# Side-chain swaps in a minibinder against a Knr4/Smi1-like protein

The target is a Knr4/Smi1-like domain-containing protein from Methylobacteriaceae.

Target sequence: MAHDVAELLHLLWRLNDKDDVRQSLEGPSAPCADIATLAPETTMPLSPLLRARFAYAGAWDRAAFGQTWPGLAQIAATTALVRDRPWHVGHVATMSGAFPVQVGPSRIALYGLDAARGDATYLVWCTDTVEPAVCAFYGGGCDRFLDLSGYLAFLVGERSHDDSAEMMPGTSPPRTRRSWCSAVA

Starting binder sequence: LKVRFTRKRLEERLTYTLEFIAFFEDMMANSDSHGYTEQTKEDFREAYAIYDEKRDEFREMLKQV

Predicted structure:
């Protein structure tokens, strides 16, 4: 039986609570049509699954893998804080080369972050579908999920196994100063 | 949250980590010749340290698989 996003988020909360994770959740984000991307002052439409996510809670500290999931109003400011960090630039370069369609910062949004470990989770609009893919960088690599439902199902049902995740192809970071400057722009 | 990795997955993650370490080392080795700001130099040193720790973690995990 497939769970909806709200059910999966509640299960994640309960599993974190059972494991004594010091999680903290803000109340739901105000209704909004858009989510900020990695490109300044640029947005993508808020998909039905993302609407359910932010209706459940705003910012969620230590939601998964030690990462904080920012609320909708915080994504732009959080993105700006990490924009020039080399590990973040490396993530963007990895994602840009991993899809059949060229993907740039205007089609990527920050979903979760642990800056101290250089880990983050991203939403990537790499196809013409309404739901973005989820690219989760944790434990020194990236796993890709078809959409948010797939990622959440992994978090609640695959905590001790990784059979449902797809390893993202294309792992090369920027190779030259010019490539680096382009990635940070 | 704990995730168990297969040997194949651990080797892939180590490879990814090593590629990034090599990139950060290259950028640090060339930082003076490229005229980087002190903040940029510090950012690369920090990124190197983060990934150096990840490398050690994966090597230790591979011993246990």
């Amino acid at each position: 039986m497939a769970h909806d996003v709200a059910e999966l988020l509640h299960l994640l909360w309960r599993l974190n609570d059972k494991d004594d994770v010091r999680q903290s959740l803000e109340g739901p984000s105000a209704p909004c049509a858009d989510i900020a991307t990695l490109a300044p002052e640029t947005t993508m439409p808020l998909s039905p699954l993302l609407r359910a996510r932010f209706a459940y809670a705003g910012a969620w500290d230590r939601a998964a893998f030690g990462q904080t999931w920012p609320g909708l109003a915080q994504i732009a400011a959080t993105t700006a804080l990490v924009r020039d960090r080399p590990w973040h630039v490396g993530h963007v370069a990895t994602m840009s080369g991993a899809f059949p369609v060229q993907v740039g910062p205007s089609r990527i949004a920050l979903y979760g972050l642990d800056a101290a470990r250089g880990d983050a989770t991203y939403l990537v609009w790499c196809t013409d579908t309404v739901e973005p893919a989820v690219c989760a960088f944790y434990g020194g690599g990236c796993d890709r999920f078809l959409d948010l439902s797939g990622y959440l199902a992994f978090l609640v049902g695959e905590r001790s196994h990784d059979d449902s995740a797809e390893m993202m192809p294309g792992t090369s970071p920027p190779r030259t100063r010019r490539s680096w400057c382009s990635a940070v722009a | 949250l704990k995730v168990r990795f297969t040997r194949k997955r651990l080797e892939e993650r180590l490879t990814y980590t090593l590629e990034f370490i090599a990139f950060f080392e290259d950028m640090m080795a060339n930082s003076d010749s490229h005229g980087y700001t002190e903040q940029t130099k510090e950012d690369f040193r920090e990124a190197y340290a983060i990934y150096d720790e990840k490398r050690d973690e994966f090597r230790e995990m591979l011993k246990q698989v």

Every structure and every change in binding described here comes from prediction, not from measurement.

## Trial 1: Y16L + H34D

Is the binder weaker or stronger with Y16L + H34D, both in its first helix? It is predicted to be stronger, and becomes the baseline, the design that further swaps build on.

Binder Y16 lies against target F137, G140, G141 and T171, while leucine keeps only the glycines. At position 34, aspartate preserves histidine's contact with target R177 and adds a salt bridge. That charge pairing may explain the gain, though neither swap is tested alone.

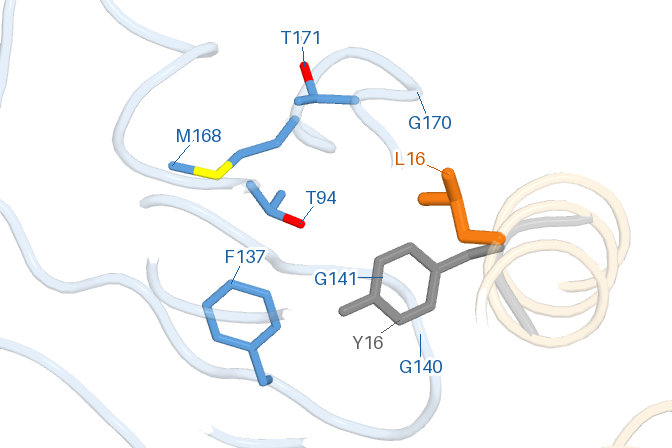
Y16L beside target F137, G140, G141 and T171, with the old side chain gray, the new one orange and target residues blue. The close-ups each come from a single predicted structure, whose polar contacts are dashed; the text follows the consensus of the predictions, so the two can differ.

## Trial 2: R13T

Does R13T reduce affinity for the target? Yes, predicted affinity falls, and the baseline stands.

From the binder's first helix, R13 hydrogen-bonds to the backbone of target Y138 and forms a salt bridge with D143. Threonine, probably too short for the first job and lacking the charge for the second, only grazes target G140 and G141. Binder R9, F20 and F24 also lose contacts.

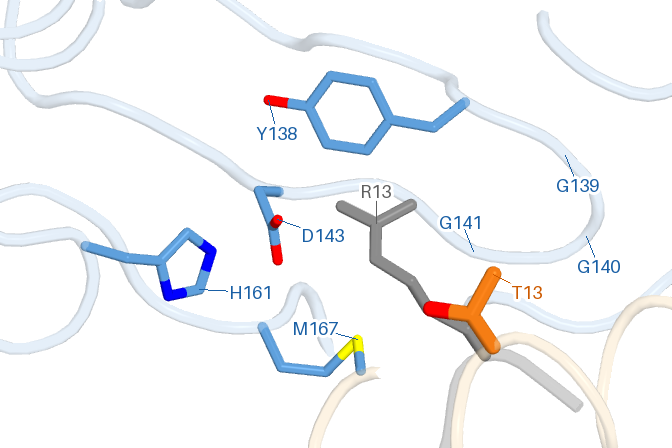
R13T near target Y138, G140, G141 and D143.

## Trial 3: F20L + F23M

Would F20L + F23M be worth keeping? No, predicted binding declines sharply.

On the first helix, binder F20 rests against target G90, H91 and P173, and binder F23 against P173, P174 and W180. The variant cannot be placed reliably on the target. Aromatic faces may suit these prolines and rings better than aliphatic chains do, but either swap could be responsible.

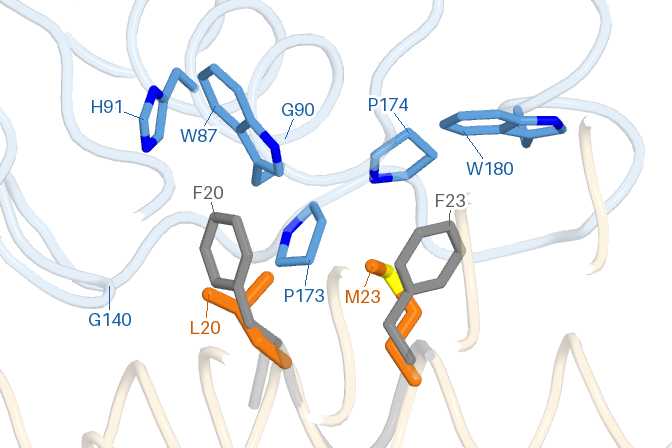
F20L + F23M laid onto the baseline's pose, near target G90, H91, P173 and W180.

## Trial 4: L16Q + D43M

Is L16Q + D43M neutral for binding? No, it is predicted to be highly detrimental.

Binder L16 covers target G140 and G141, while D43, on the binder's second helix, touches target P86. Glutamine brings a polar amide to a nonpolar contact, and methionine removes a charge. With no dependable model of the new complex, the cause stays open.

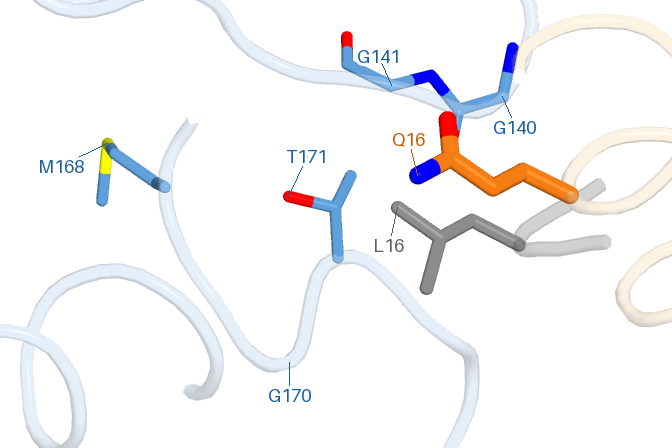
L16Q beside target G140 and G141.

## Trial 5: M27A + K54I

Does M27A + K54I make a better or a worse binder? A much worse one, by prediction.

Binder K54, on the second helix, forms a salt bridge with target D119 and a hydrogen bond to the backbone of R117. Isoleucine's side chain can make neither. Alanine also trims first-helix M27, which meets target R177 and W180. Either loss could matter, and the variant's position is uncertain.

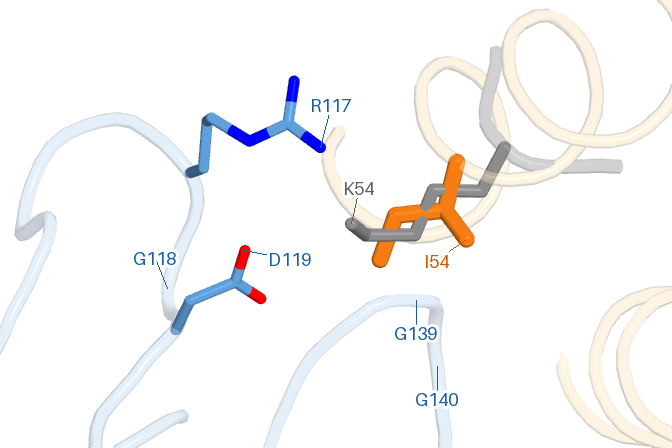
K54I near target R117, D119 and G139.

## Trial 6: N30E + K54D

Is binding weaker or stronger with N30E + K54D? It is computed to be far weaker.

Acids might seem suitable, since binder N30, on the first helix, touches target R177, and binder K54 lies near the like charge of target R117. But the lysine also pairs with target D119, which aspartate would probably repel. This is an inference, as no trustworthy arrangement emerges for the double swap.

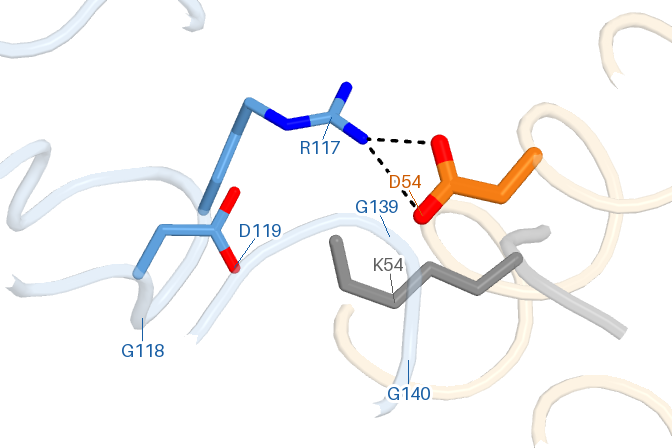
K54D near target R117 and D119.

## Trial 7: F5Y

Does F5Y lower affinity? Yes, it lowers the predicted affinity.

F5, in the binder's opening loop, nestles against target Y138 and H161. Tyrosine trades that packing for a hydrogen bond to Y138, and binder F24 loses touch with target W87. The new bond apparently does not repay the lost contacts.

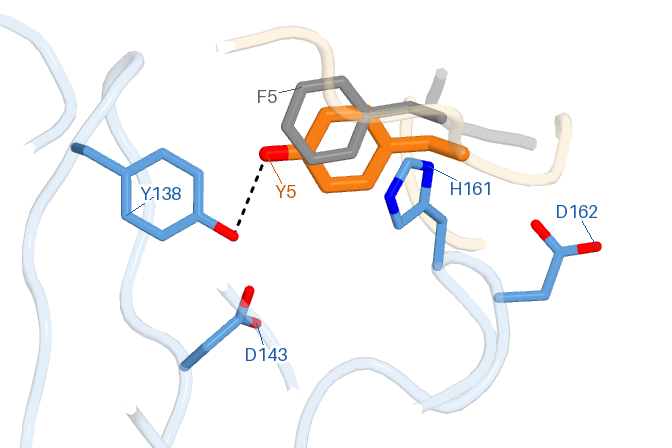
F5Y beside target Y138 and H161.

## Trial 8: R9L + E19H

If R9L + E19H were adopted, would it be worth keeping? No, modelled binding drops steeply.

Both sit on the first helix. Binder R9 forms salt bridges with target D143 and D162 and hydrogen-bonds to the backbone of A165, whereas binder E19 only brushes S172 and P173. The new contacts cannot be resolved, but a greasy leucine among acidic residues is a plausible liability. Histidine may contribute too.

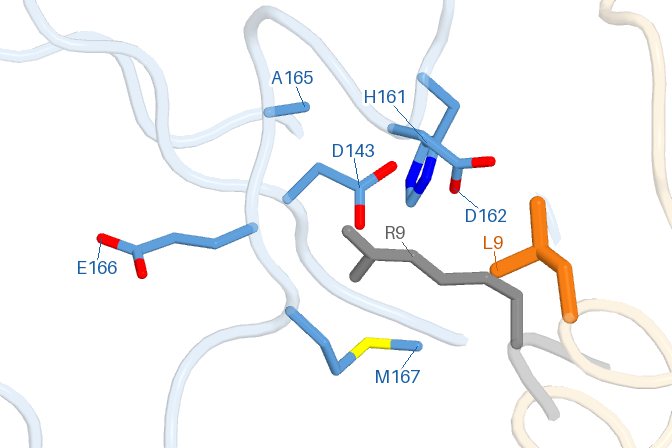
R9L near target D143, D162 and A165.

## Trial 9: K54F

Is K54F a neutral swap? No, it badly damages predicted binding.

Phenylalanine offers neither a charge for target D119 nor a side-chain donor for the backbone of R117, and the binder finds no convincing placement. Because this swap stands alone, it shows that position 54 matters in its own right, probably through lysine's polar contacts.

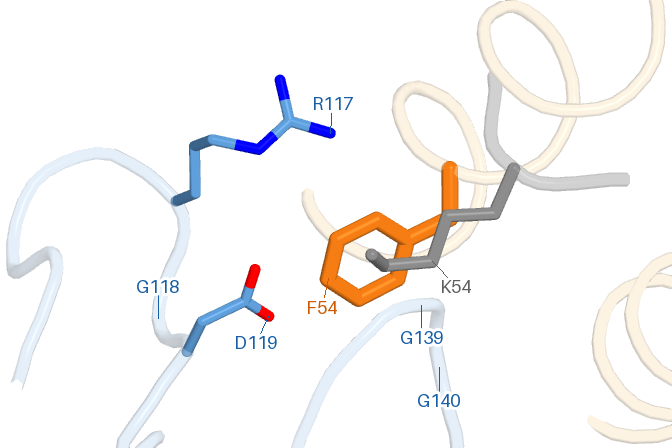
K54F near target R117, D119 and G139.

## Trial 10: M27I + Y51Q

Is the binder better or worse with M27I + Y51Q? It is predicted to be far worse.

Binder Y51, on the second helix, leans on target W87 and hydrogen-bonds to H91. Glutamine can form hydrogen bonds but lacks the ring and its reach. Branched isoleucine may also fit target R177 and W180 less well than methionine. The modelled complex is too uncertain to separate these ideas.

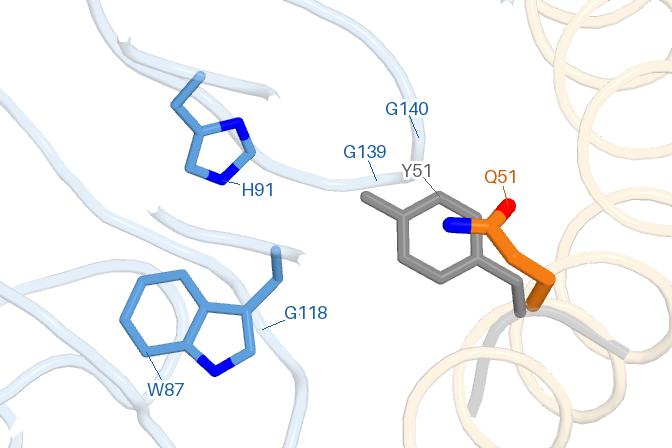
Y51Q beside target W87 and H91.

## Trial 11: D34Y + F44M

Does D34Y + F44M leave binding weaker or stronger? Much weaker, according to the prediction.

Tyrosine cannot keep the salt bridge from binder D34 to target R177. Methionine replaces second-helix F44, which contacts target P86 and W180, with a flexible chain. No reliable bound structure results, so neither swap can be singled out.

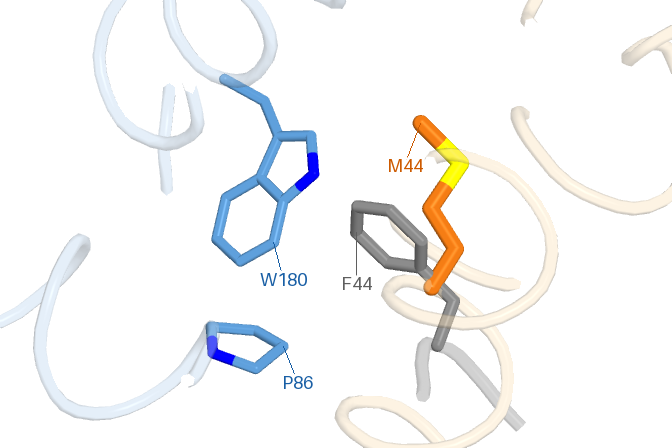
F44M beside target P86 and W180.

## Trial 12: F24N + Y51F

Does F24N + Y51F reduce affinity? Yes, the predicted reduction is large.

Binder F24, on the first helix, covers target P86 and W87, a nonpolar surface that small, polar asparagine probably suits poorly. Y51F keeps its ring but removes the hydroxyl that bonds to target H91. Either could account for the loss, and how the variant would sit is unclear.

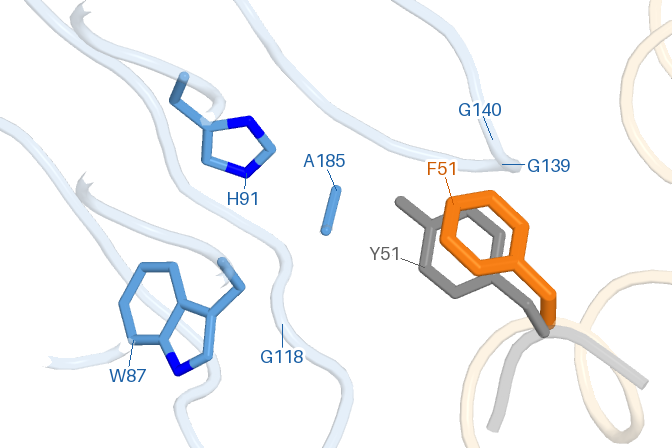
Y51F beside target W87 and H91.

## Trial 13: F44V

Would F44V be worth keeping? Yes, predicted binding improves greatly, and it joins Y16L + H34D in the baseline.

Valine keeps the contact with target P86 and gives up the one with W180. Elsewhere, binder D26 now meets target R177, and binder K54 meets target G140. A compact side chain may let the helices settle more snugly than phenylalanine allows, though the local contacts alone do not explain so large a gain.

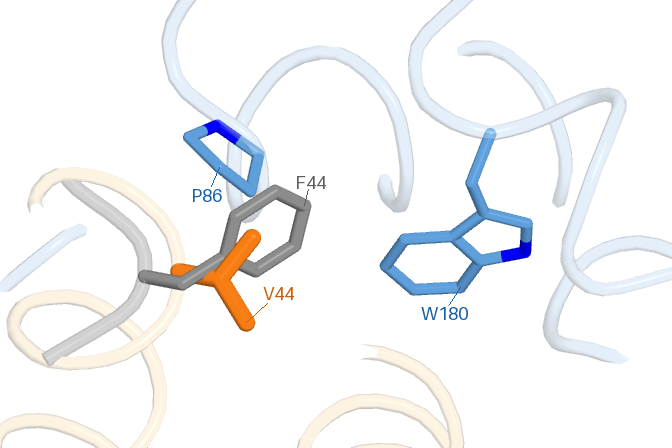
F44V beside target P86 and W180.

## Trial 14: F23W + F58I

Is F23W + F58I neutral as far as binding goes? No, it is predicted to be beneficial, and both swaps enter the baseline.

At binder position 23, tryptophan keeps target R177 and W180 and exchanges P173 and P174 for P86, V89 and G90. On the second helix, isoleucine only skims target G139 and G140, which F58 covers. The broader ring at 23 seems the likelier source of the gain, but it is not tested alone.

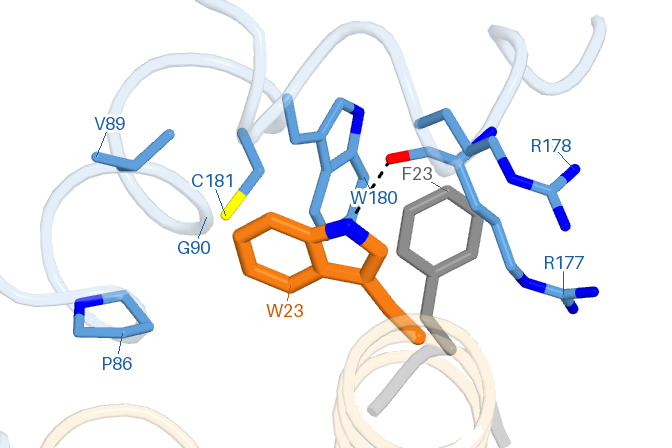
F23W among target P86, V89, G90, R177 and W180.

## Trial 15: L1M

Does L1M give a better or a worse binder? Neither, as predicted binding stays comparable, and the baseline keeps leucine.

At the tip of the binder's opening loop, L1 touches target A64 and L155. Methionine keeps both and adds F65. An extra contact may count for little at a chain end, which is often mobile.

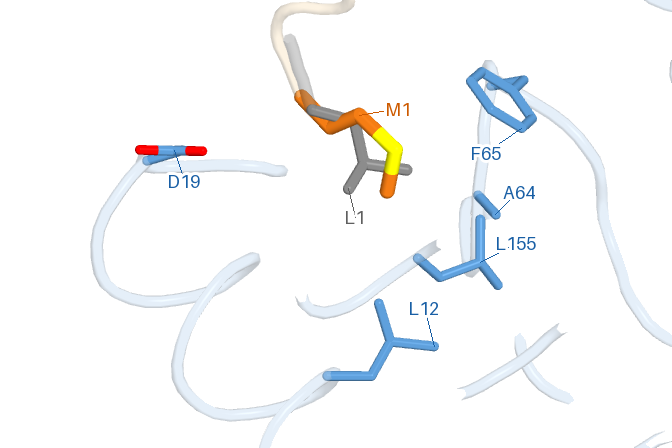
L1M near target A64, F65 and L155.

## Trial 16: F5L + R13V

Is the binder weaker or stronger with F5L + R13V? It is expected to be far weaker.

Binder F5 and R13 both lie against target Y138, and the arginine also bonds to its backbone and pairs with target D143. Valine cannot supply those polar links, and leucine removes a ring. The variant has no credible placement, but the result agrees with the separate losses from R13T and F5Y.

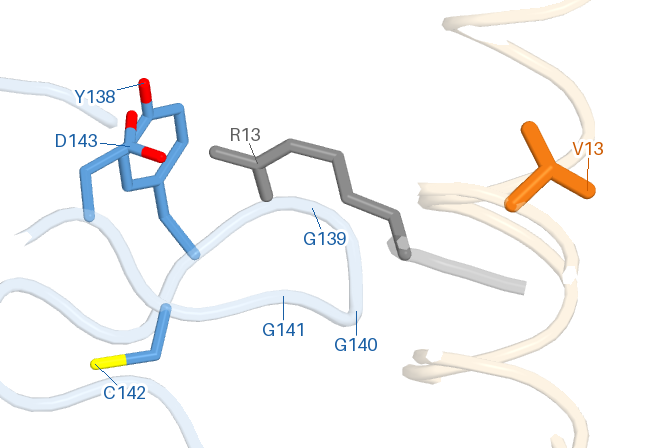
R13V laid onto the baseline's pose, near target Y138, G141 and D143.

## Trial 17: R9Q + E19N

Does R9Q + E19N reduce affinity? No, predicted affinity stays about the same, and the baseline is unchanged.

Binder Q9 gives up arginine's salt bridge to target D143 but hydrogen-bonds to H161 and D162. Binder N19 rests on target S172, where glutamate only grazes G170 and R177, and binder V3 gains target H161. The new contacts may offset the lost charge pair, with hydrogen bonds that leucine at position 9 cannot offer.

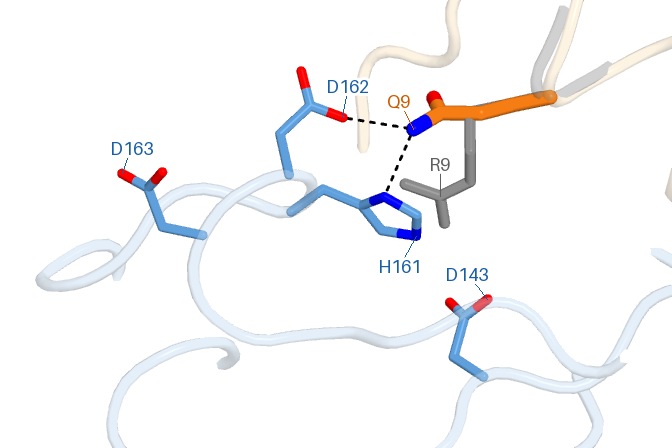
R9Q near target D143, H161 and D162.

## Trial 18: E19D

Is E19D worth adopting? Not especially, since predicted binding barely changes, and the baseline keeps E19.

The shorter acid lies against target S172 and P173 instead of brushing G170 and R177, and binder V3 again gains target H161. Position 19 appears to be a peripheral site where such shifts matter little.

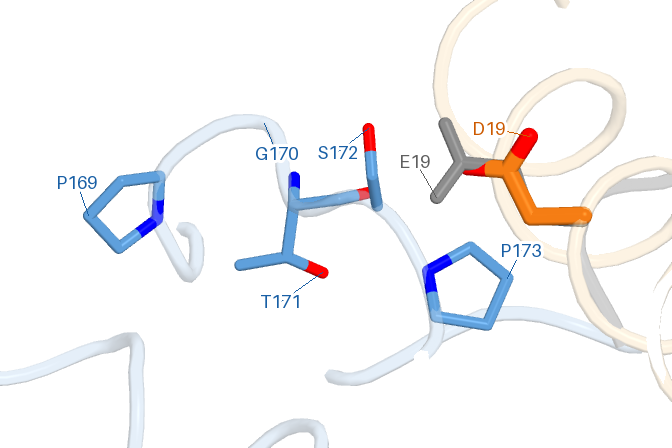
E19D near target G170, S172 and P173.

## The overall best design

The best design is the baseline set in trial 14, carrying Y16L + F23W + H34D + F44V + F58I. It is predicted to bind far better than the start, and its interface is modelled with confidence.

Final sequence: LKVRFTRKRLEERLTLTLEFIAWFEDMMANSDSDGYTEQTKEDVREAYAIYDEKRDEIREMLKQV

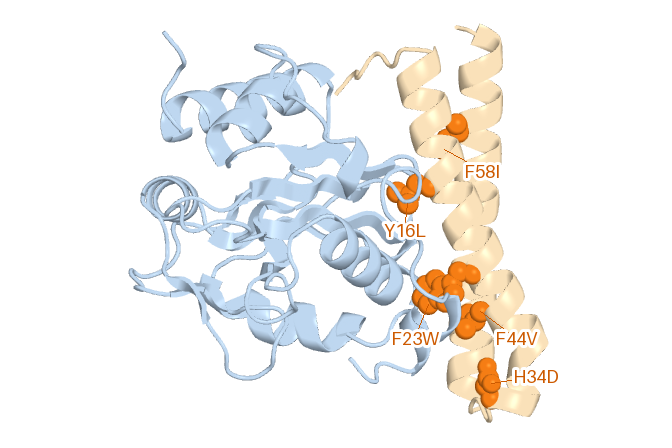
The whole final complex, with the target pale blue, the binder pale orange and side chains that differ from the start as orange spheres.

## What this target wants from a binder

The predictions favor two long, positive side chains, binder R13 and K54. Each pairs with a target acid, D143 and D119 respectively, and hydrogen-bonds to nearby backbone. They also favor phenylalanine at binder position 5, against target Y138.

Around target P86, W87, G90, H91 and W180, the favored binder presents aromatic F20, W23, F24 and Y51, although the evidence for each comes from paired swaps. Position 44 does best with compact valine. L16 and D34 help as a pair, but D34's salt bridge is not among the final contacts.

Binder positions 1 and 19 tolerate similar residues, and position 9 accepts polar glutamine alongside N19. The predictions argue against short or nonpolar residues at 13, nonpolar or acidic ones at 54, tyrosine at 5, phenylalanine's bulk at 44, and stripping rings from the aromatic cluster.